# Substitutions in a nanobody designed against ribosomal protein uL23

Target, large ribosomal subunit protein uL23: MDPYDIILHPYVTEKTMRMIEENNALQFVVRMDANKKMIKEAVEKIFNVKVEKVNTRITKKGKIAVVKLTPEYKAEDIGMRIGIF

Starting nanobody (VHH): QVQLVESGGGLVQAGGSLRLSCAASGRGFVILEQGWYRQAPGKQRELVAAIDFLGDTNYGDFVKGRFTISRGNAKNTVYLQMNSLSVEDTAVYYCAARVIEILGDPDDEIEFDDYWGQGTQVTVSS

Predicted complex (target, then binder):
Amino acid sequence: MDPYDIILHPYVTEKTMRMIEENNALQFVVRMDANKKMIKEAVEKIFNVKVEKVNTRITKKGKIAVVKLTPEYKAEDIGMRIGIF
Amino acid sequence: QVQLVESGGGLVQAGGSLRLSCAASGRGFVILEQGWYRQAPGKQRELVAAIDFLGDTNYGDFVKGRFTISRGNAKNTVYLQMNSLSVEDTAVYYCAARVIEILGDPDDEIEFDDYWGQGTQVTVSS
């Protein structure tokens, strides 16, 4: 599975931006058929990080993944790279 | 609101090179994809090159390796390096961006918008 096909776009609101710093986690809208393992591998490959855990939920906006990084990585750095900050 | 500012167009001889730049400015948005489309007289607007928020690139078939899109050091700025230009490349080149608007906290809404620059003329002479 191509990692670039799994992650559709960042899920960005003022609340989720605060959670990046507070929880060391990013949120993405992902393909509906993506499971937690696929999402973890895609994020690790695209951003060259390690993922501590992935939680997913289904919403009217699609499948949303909350991706928490291991402590040696800062989600804020990814946020800057993808233009959130 | 997002404003796209293009630069780098002009007159160049066939075989020459140009570098276009596009800077997106404003507040409250995240760029999902940014790049260039072009339109020559009597033709439909067509994709030249685009780069998404993950760094993945997409090129129009006519590019054939001659153009390269890249991100610059400046935030929300992309460059199009155009090499080996021919008269068929003469067109107005438009910067375009698809964005997510960051809306107010209480609703957690996602709103997508597309923005276009005013265009910059590229003219290739023989």

The site centred on the target's strand residues L8, H9 and P10 and the adjoining loop, Y11 to T13. Around them lay helical residues Y4, M17, I46, F47 and I82, loop residue K61, and the C-terminal I84 and F85. The binder met this surface mostly with hydrophobic side chains from its three CDRs.

All structures and effects on binding were computed predictions, not measurements. Numbering is sequential along each chain and follows no antibody scheme. Each design was made from, and compared with, the best design up to that point, called the parent.

## 1. F53Y+D108Q

F53Y+D108Q seemed to diminish predicted affinity greatly. In the parent, F53 of CDR2 lay against target L8, H9, P10 and I82, and the backbone of D108 in CDR3 hydrogen-bonded to target Y11. The variant could not be placed reliably. Burying a hydroxyl in a largely nonpolar patch may have been costly, but the substitutions were not tested separately.

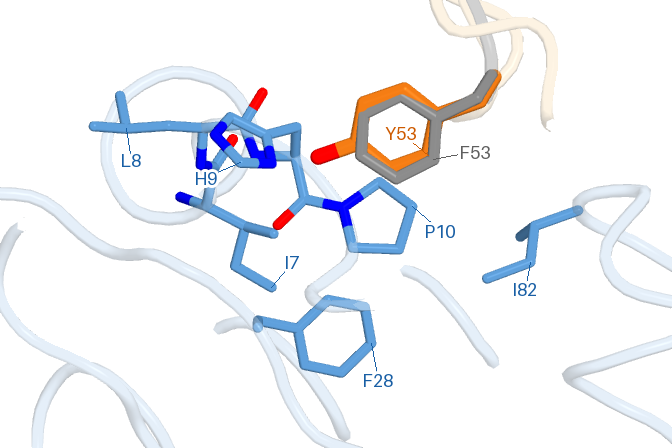
F53Y, with the variant laid onto the parent's pose, showing the old side chain in gray, the new in orange, and target I7, L8, H9, P10, F28 and I82 in blue. Throughout, dashed lines are the polar contacts of just the one model drawn; the description keeps to bonds found in a majority of the models.

## 2. F29L+I110V

Following F29L+I110V, the nanobody was predicted to bind more weakly. F29 of CDR1 had only grazed target G83, whereas I110 of CDR3 had rested on H9, Y11 and K61. Both side chains became smaller, but without a dependable pose neither could be singled out as the cause.

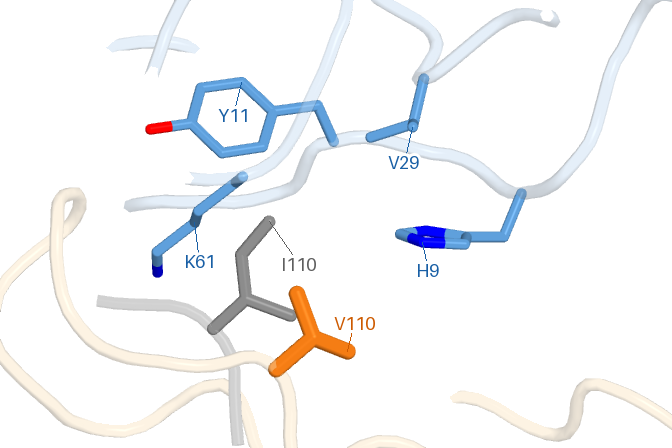
I110V beside target H9, Y11, V29 and K61.

## 3. L103D

With L103D, modelled binding persisted about unchanged. Leucine and aspartate alike only brushed target E14 from this CDR3 position, although neighbouring binder I102 lost its contact with target T13. The side chain was probably exposed enough to tolerate a charge. The parent was kept.

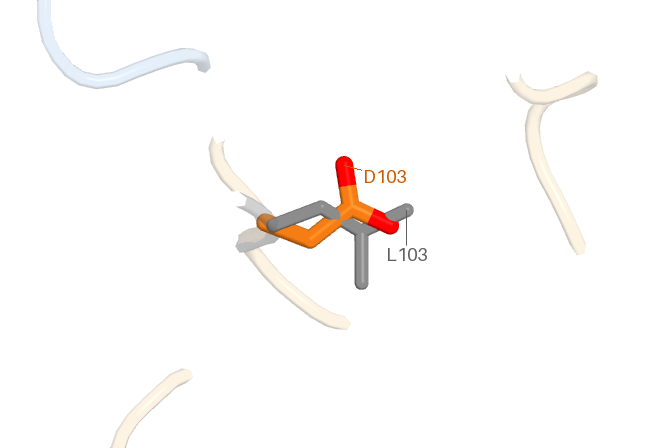
L103D, with no target residue close enough to be drawn.

## 4. F112W

F112W produced essentially unaltered binding in the prediction. Either aromatic ring in CDR3 leaned on target H9, while binder I100 lost contact with target P10. The larger ring reached no new partner and was not carried forward.

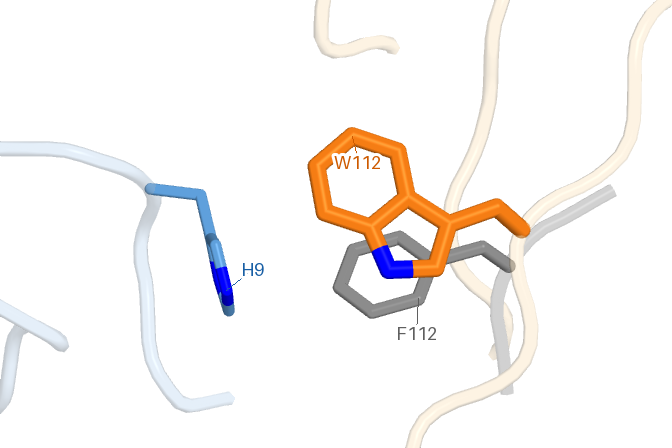
F112W beside target H9.

## 5. I110D

Once I110D was made, the binder was expected to grip the target about as tightly as the parent. Aspartate gave up target H9 and Y11 but stayed against K61 and formed a salt bridge with it. Elsewhere, binder L54 gained target I7 and binder I100 lost P10. Gains and losses may have cancelled, and the parent was retained.

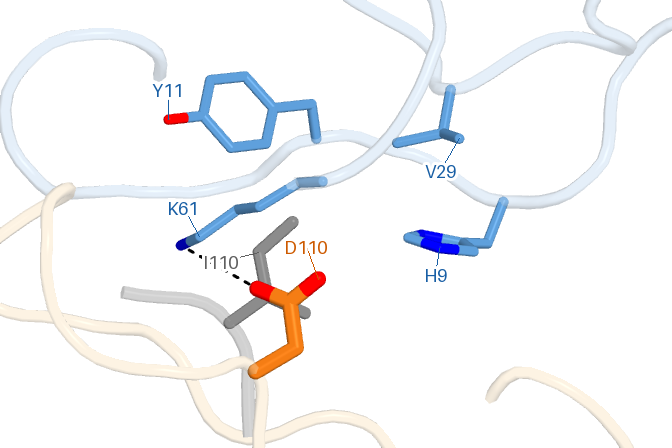
I110D beside target H9, Y11, V29 and K61.

## 6. F53S

The F53S variant was computed to bind far more loosely. No credible pose remained, so its contacts could not be assessed. Small, polar serine presumably could not cover target L8, H9, P10 and I82 as the phenyl ring had.

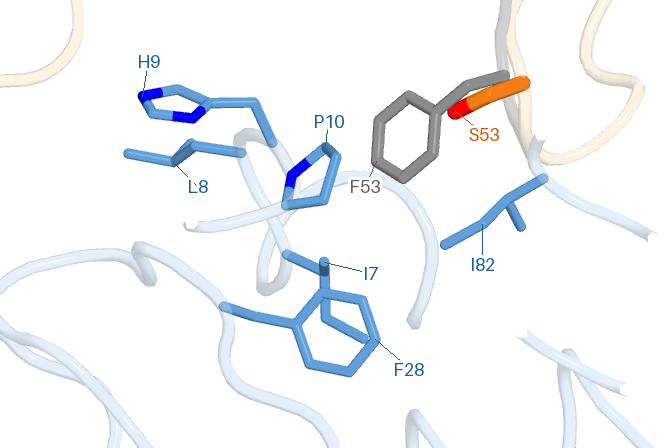
F53S, laid onto the parent's pose, with target I7, L8, H9, P10, F28 and I82.

## 7. F53M

F53M appeared to diminish predicted affinity sharply, and the binder's placement was again uncertain. Methionine is hydrophobic but flexible and lacks a flat face. Together with the other variants here, this suggested that the patch around target P10 preferred both the shape and the nonpolar character of phenylalanine.

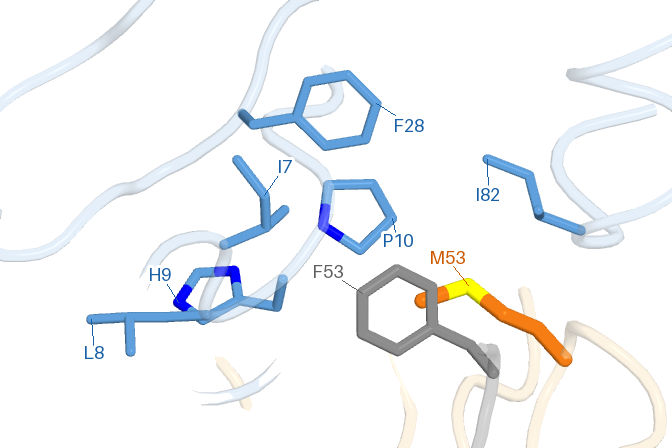
F53M beside target I7, L8, H9, P10, F28 and I82.

## 8. L54Y

Following L54Y, the nanobody was predicted to bind much more weakly. L54 of CDR2 had nestled against target Y4, I46 and F47. The longer, hydroxyl-bearing tyrosine may not have fitted among these helical residues, although no trustworthy pose was available to show it.

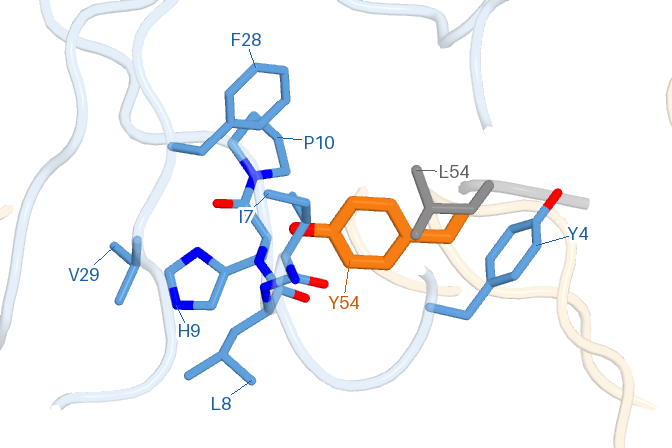
L54Y beside target Y4, I7, L8, H9, P10, F28 and V29.

## 9. E109D

With E109D, modelled binding improved greatly. E109 of CDR3 had skimmed target T13 and K61, and the shorter aspartate skimmed only K61. In CDR2, binder F53 and L54 both gained contact with target I7. The binder may have seated slightly differently, but the contacts at position 109 did not explain so large a gain. This design became the parent.

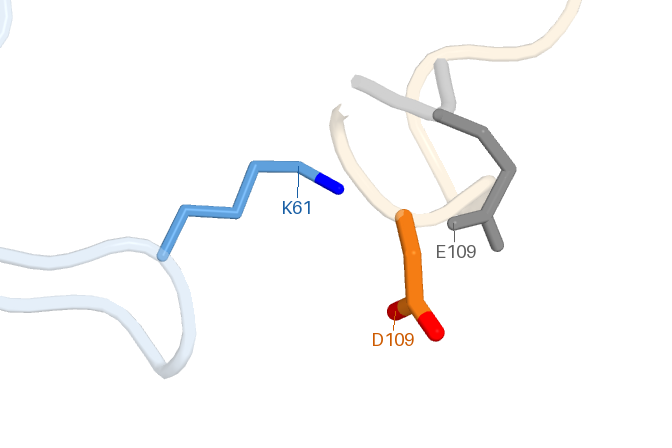
E109D beside target K61, with the old binder laid onto the new pose.

## 10. L32M

L32M produced far weaker predicted binding. L32 of CDR1 had covered target H9 and P10, whereas methionine reached only H9, and binder F53 lost target I7. Branched leucine probably fitted the strand better and helped to seat CDR2.

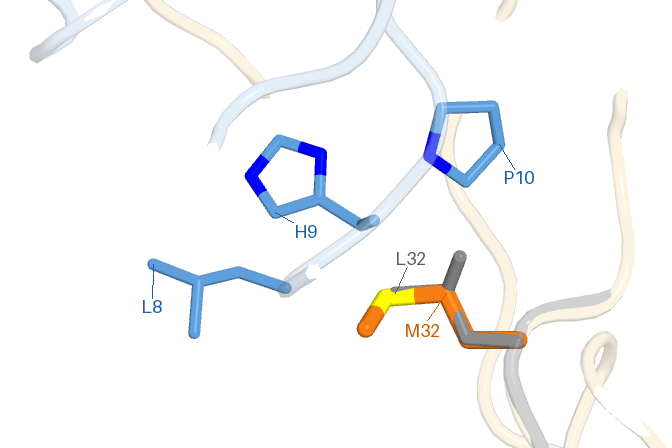
L32M beside target L8, H9 and P10.

## 11. D56R+D109E

Once D56R+D109E was made, the binder was expected to grip the target more tightly than the parent. D56 of CDR2 had simply rested on target Y4. Arginine kept that contact, hydrogen-bonded to the Y4 backbone and formed a salt bridge with target D5. Binder position 109 reverted to glutamate and made no persistent contact. Placing a positive charge near D5 was the likelier source of the gain, although D56R was not tested alone. Both substitutions were carried forward.

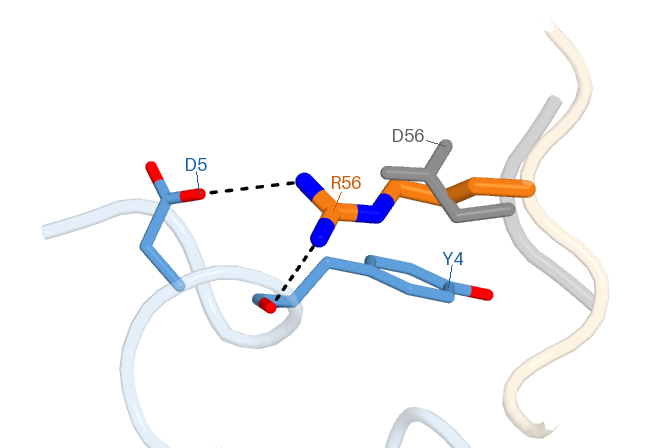
D56R beside target Y4 and D5.

## 12. E101P

The E101P variant was computed to bind more tightly. Glutamate and proline each made only glancing contact with target V12, but adjacent binder I100 settled against H9, a contact the parent lacked. Proline restricts the backbone and may have steadied CDR3 in a suitable shape. This design became the parent.

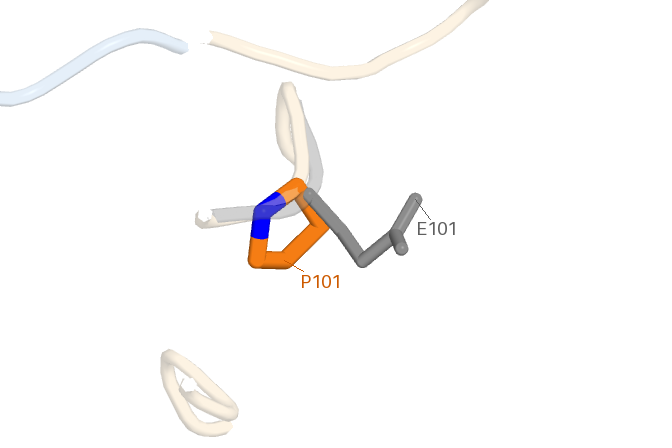
E101P, with no target residue close enough to be drawn.

## 13. I31V+P106E

I31V+P106E seemed to leave predicted affinity intact. Position 31 of CDR1 remained at the fringe of target I82. Position 106 of CDR3 still hydrogen-bonded to target K61 through its backbone, which may explain why the side chain mattered little. Framework K75 lost its hydrogen bond to the target's F85 backbone. The parent was kept.

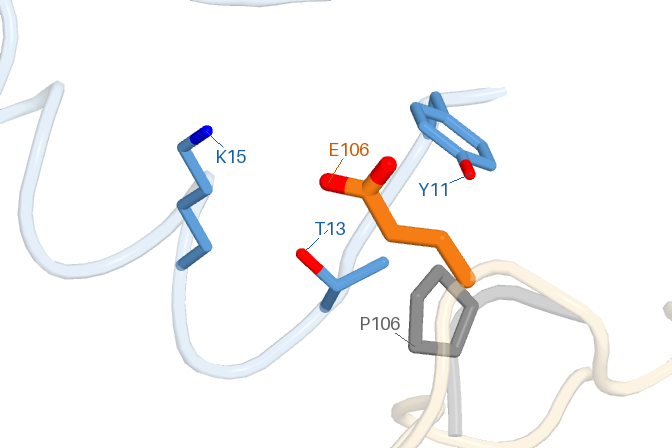
P106E beside target Y11, T13 and K15.

## 14. I110D

With I110D in this later parent, modelled binding deteriorated markedly. Aspartate again formed a salt bridge with target K61, and binder I100 again lost P10. This time, however, packing against K61 disappeared along with that against H9 and Y11. Unlike in design 5, there was also no gain between binder L54 and target I7. The salt bridge alone apparently could not replace the nonpolar contacts.

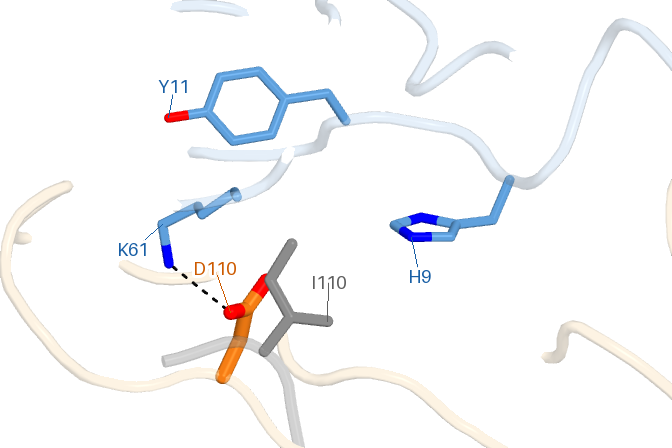
I110D beside target H9, Y11 and K61.

## 15. I100F+D107Q

I100F+D107Q produced much weaker binding in the prediction. At CDR3 position 100, phenylalanine kept target H9 but exchanged P10 for V12. Binder position 107 stayed marginal to target K61. Uncovering P10 may have contributed, but designs 4 and 5 had tolerated that loss, so the ring's bulk or the removal of a negative charge could also have mattered.

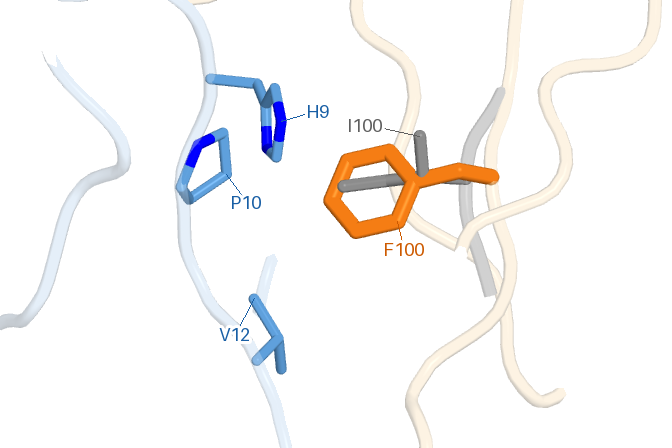
I100F beside target H9, P10 and V12.

## 16. D107E+I110N

Once D107E+I110N was made, the binder was expected to grip the target far more loosely. Binder position 107 still only brushed target K61. N110 lay against K61 but no longer against H9 or Y11, and binder I100 lost target P10. The resemblance to design 14 pointed to the loss of isoleucine, without excluding D107E.

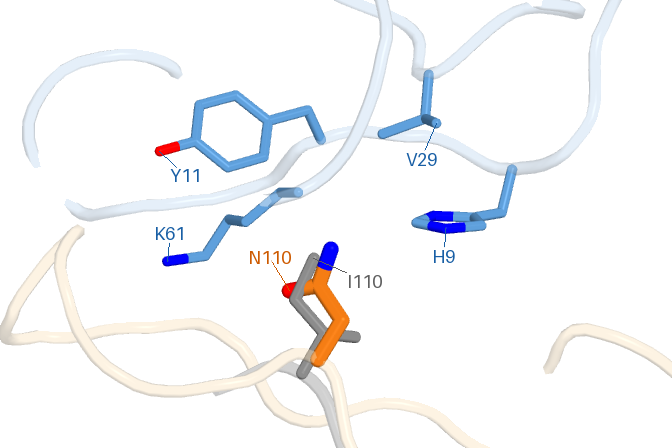
I110N beside target H9, Y11, V29 and K61.

## Final design and target preferences

The best design overall was design 12, with far stronger predicted binding than the start. Because position 109 had reverted, it differed from the start only by D56R+E101P.

Final sequence: QVQLVESGGGLVQAGGSLRLSCAASGRGFVILEQGWYRQAPGKQRELVAAIDFLGRTNYGDFVKGRFTISRGNAKNTVYLQMNSLSVEDTAVYYCAARVIPILGDPDDEIEFDDYWGQGTQVTVSS

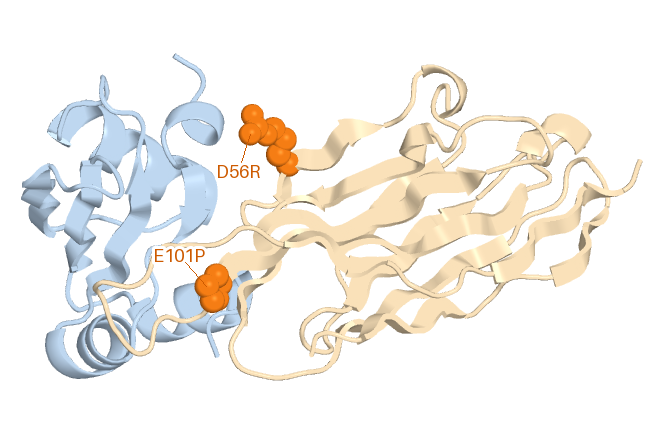
The whole final complex, with the target in pale blue, the binder in pale orange and side chains that differ from the start as orange spheres.

The predictions favored a closely fitted hydrophobic cover around target H9 and P10, supplied by binder L32, F53, I100, I110 and an aromatic residue at 112. L54 extended this cover to target Y4, I7, I46 and F47, while binder V30 and I102 met target V12. At the edges, the favored design had arginine at 56 facing target D5, proline at 101, and K75 against target F85. Binder positions 103, 106 and 108 hydrogen-bonded through their backbones, and the first two tolerated acidic side chains in the parents tested.

The predictions disfavored replacing F53 or reshaping L32 and L54, even with similarly hydrophobic residues. Polar residues at 110 were also best avoided: a salt bridge to target K61 at most broke even, and in the improved interface isoleucine was strongly preferred.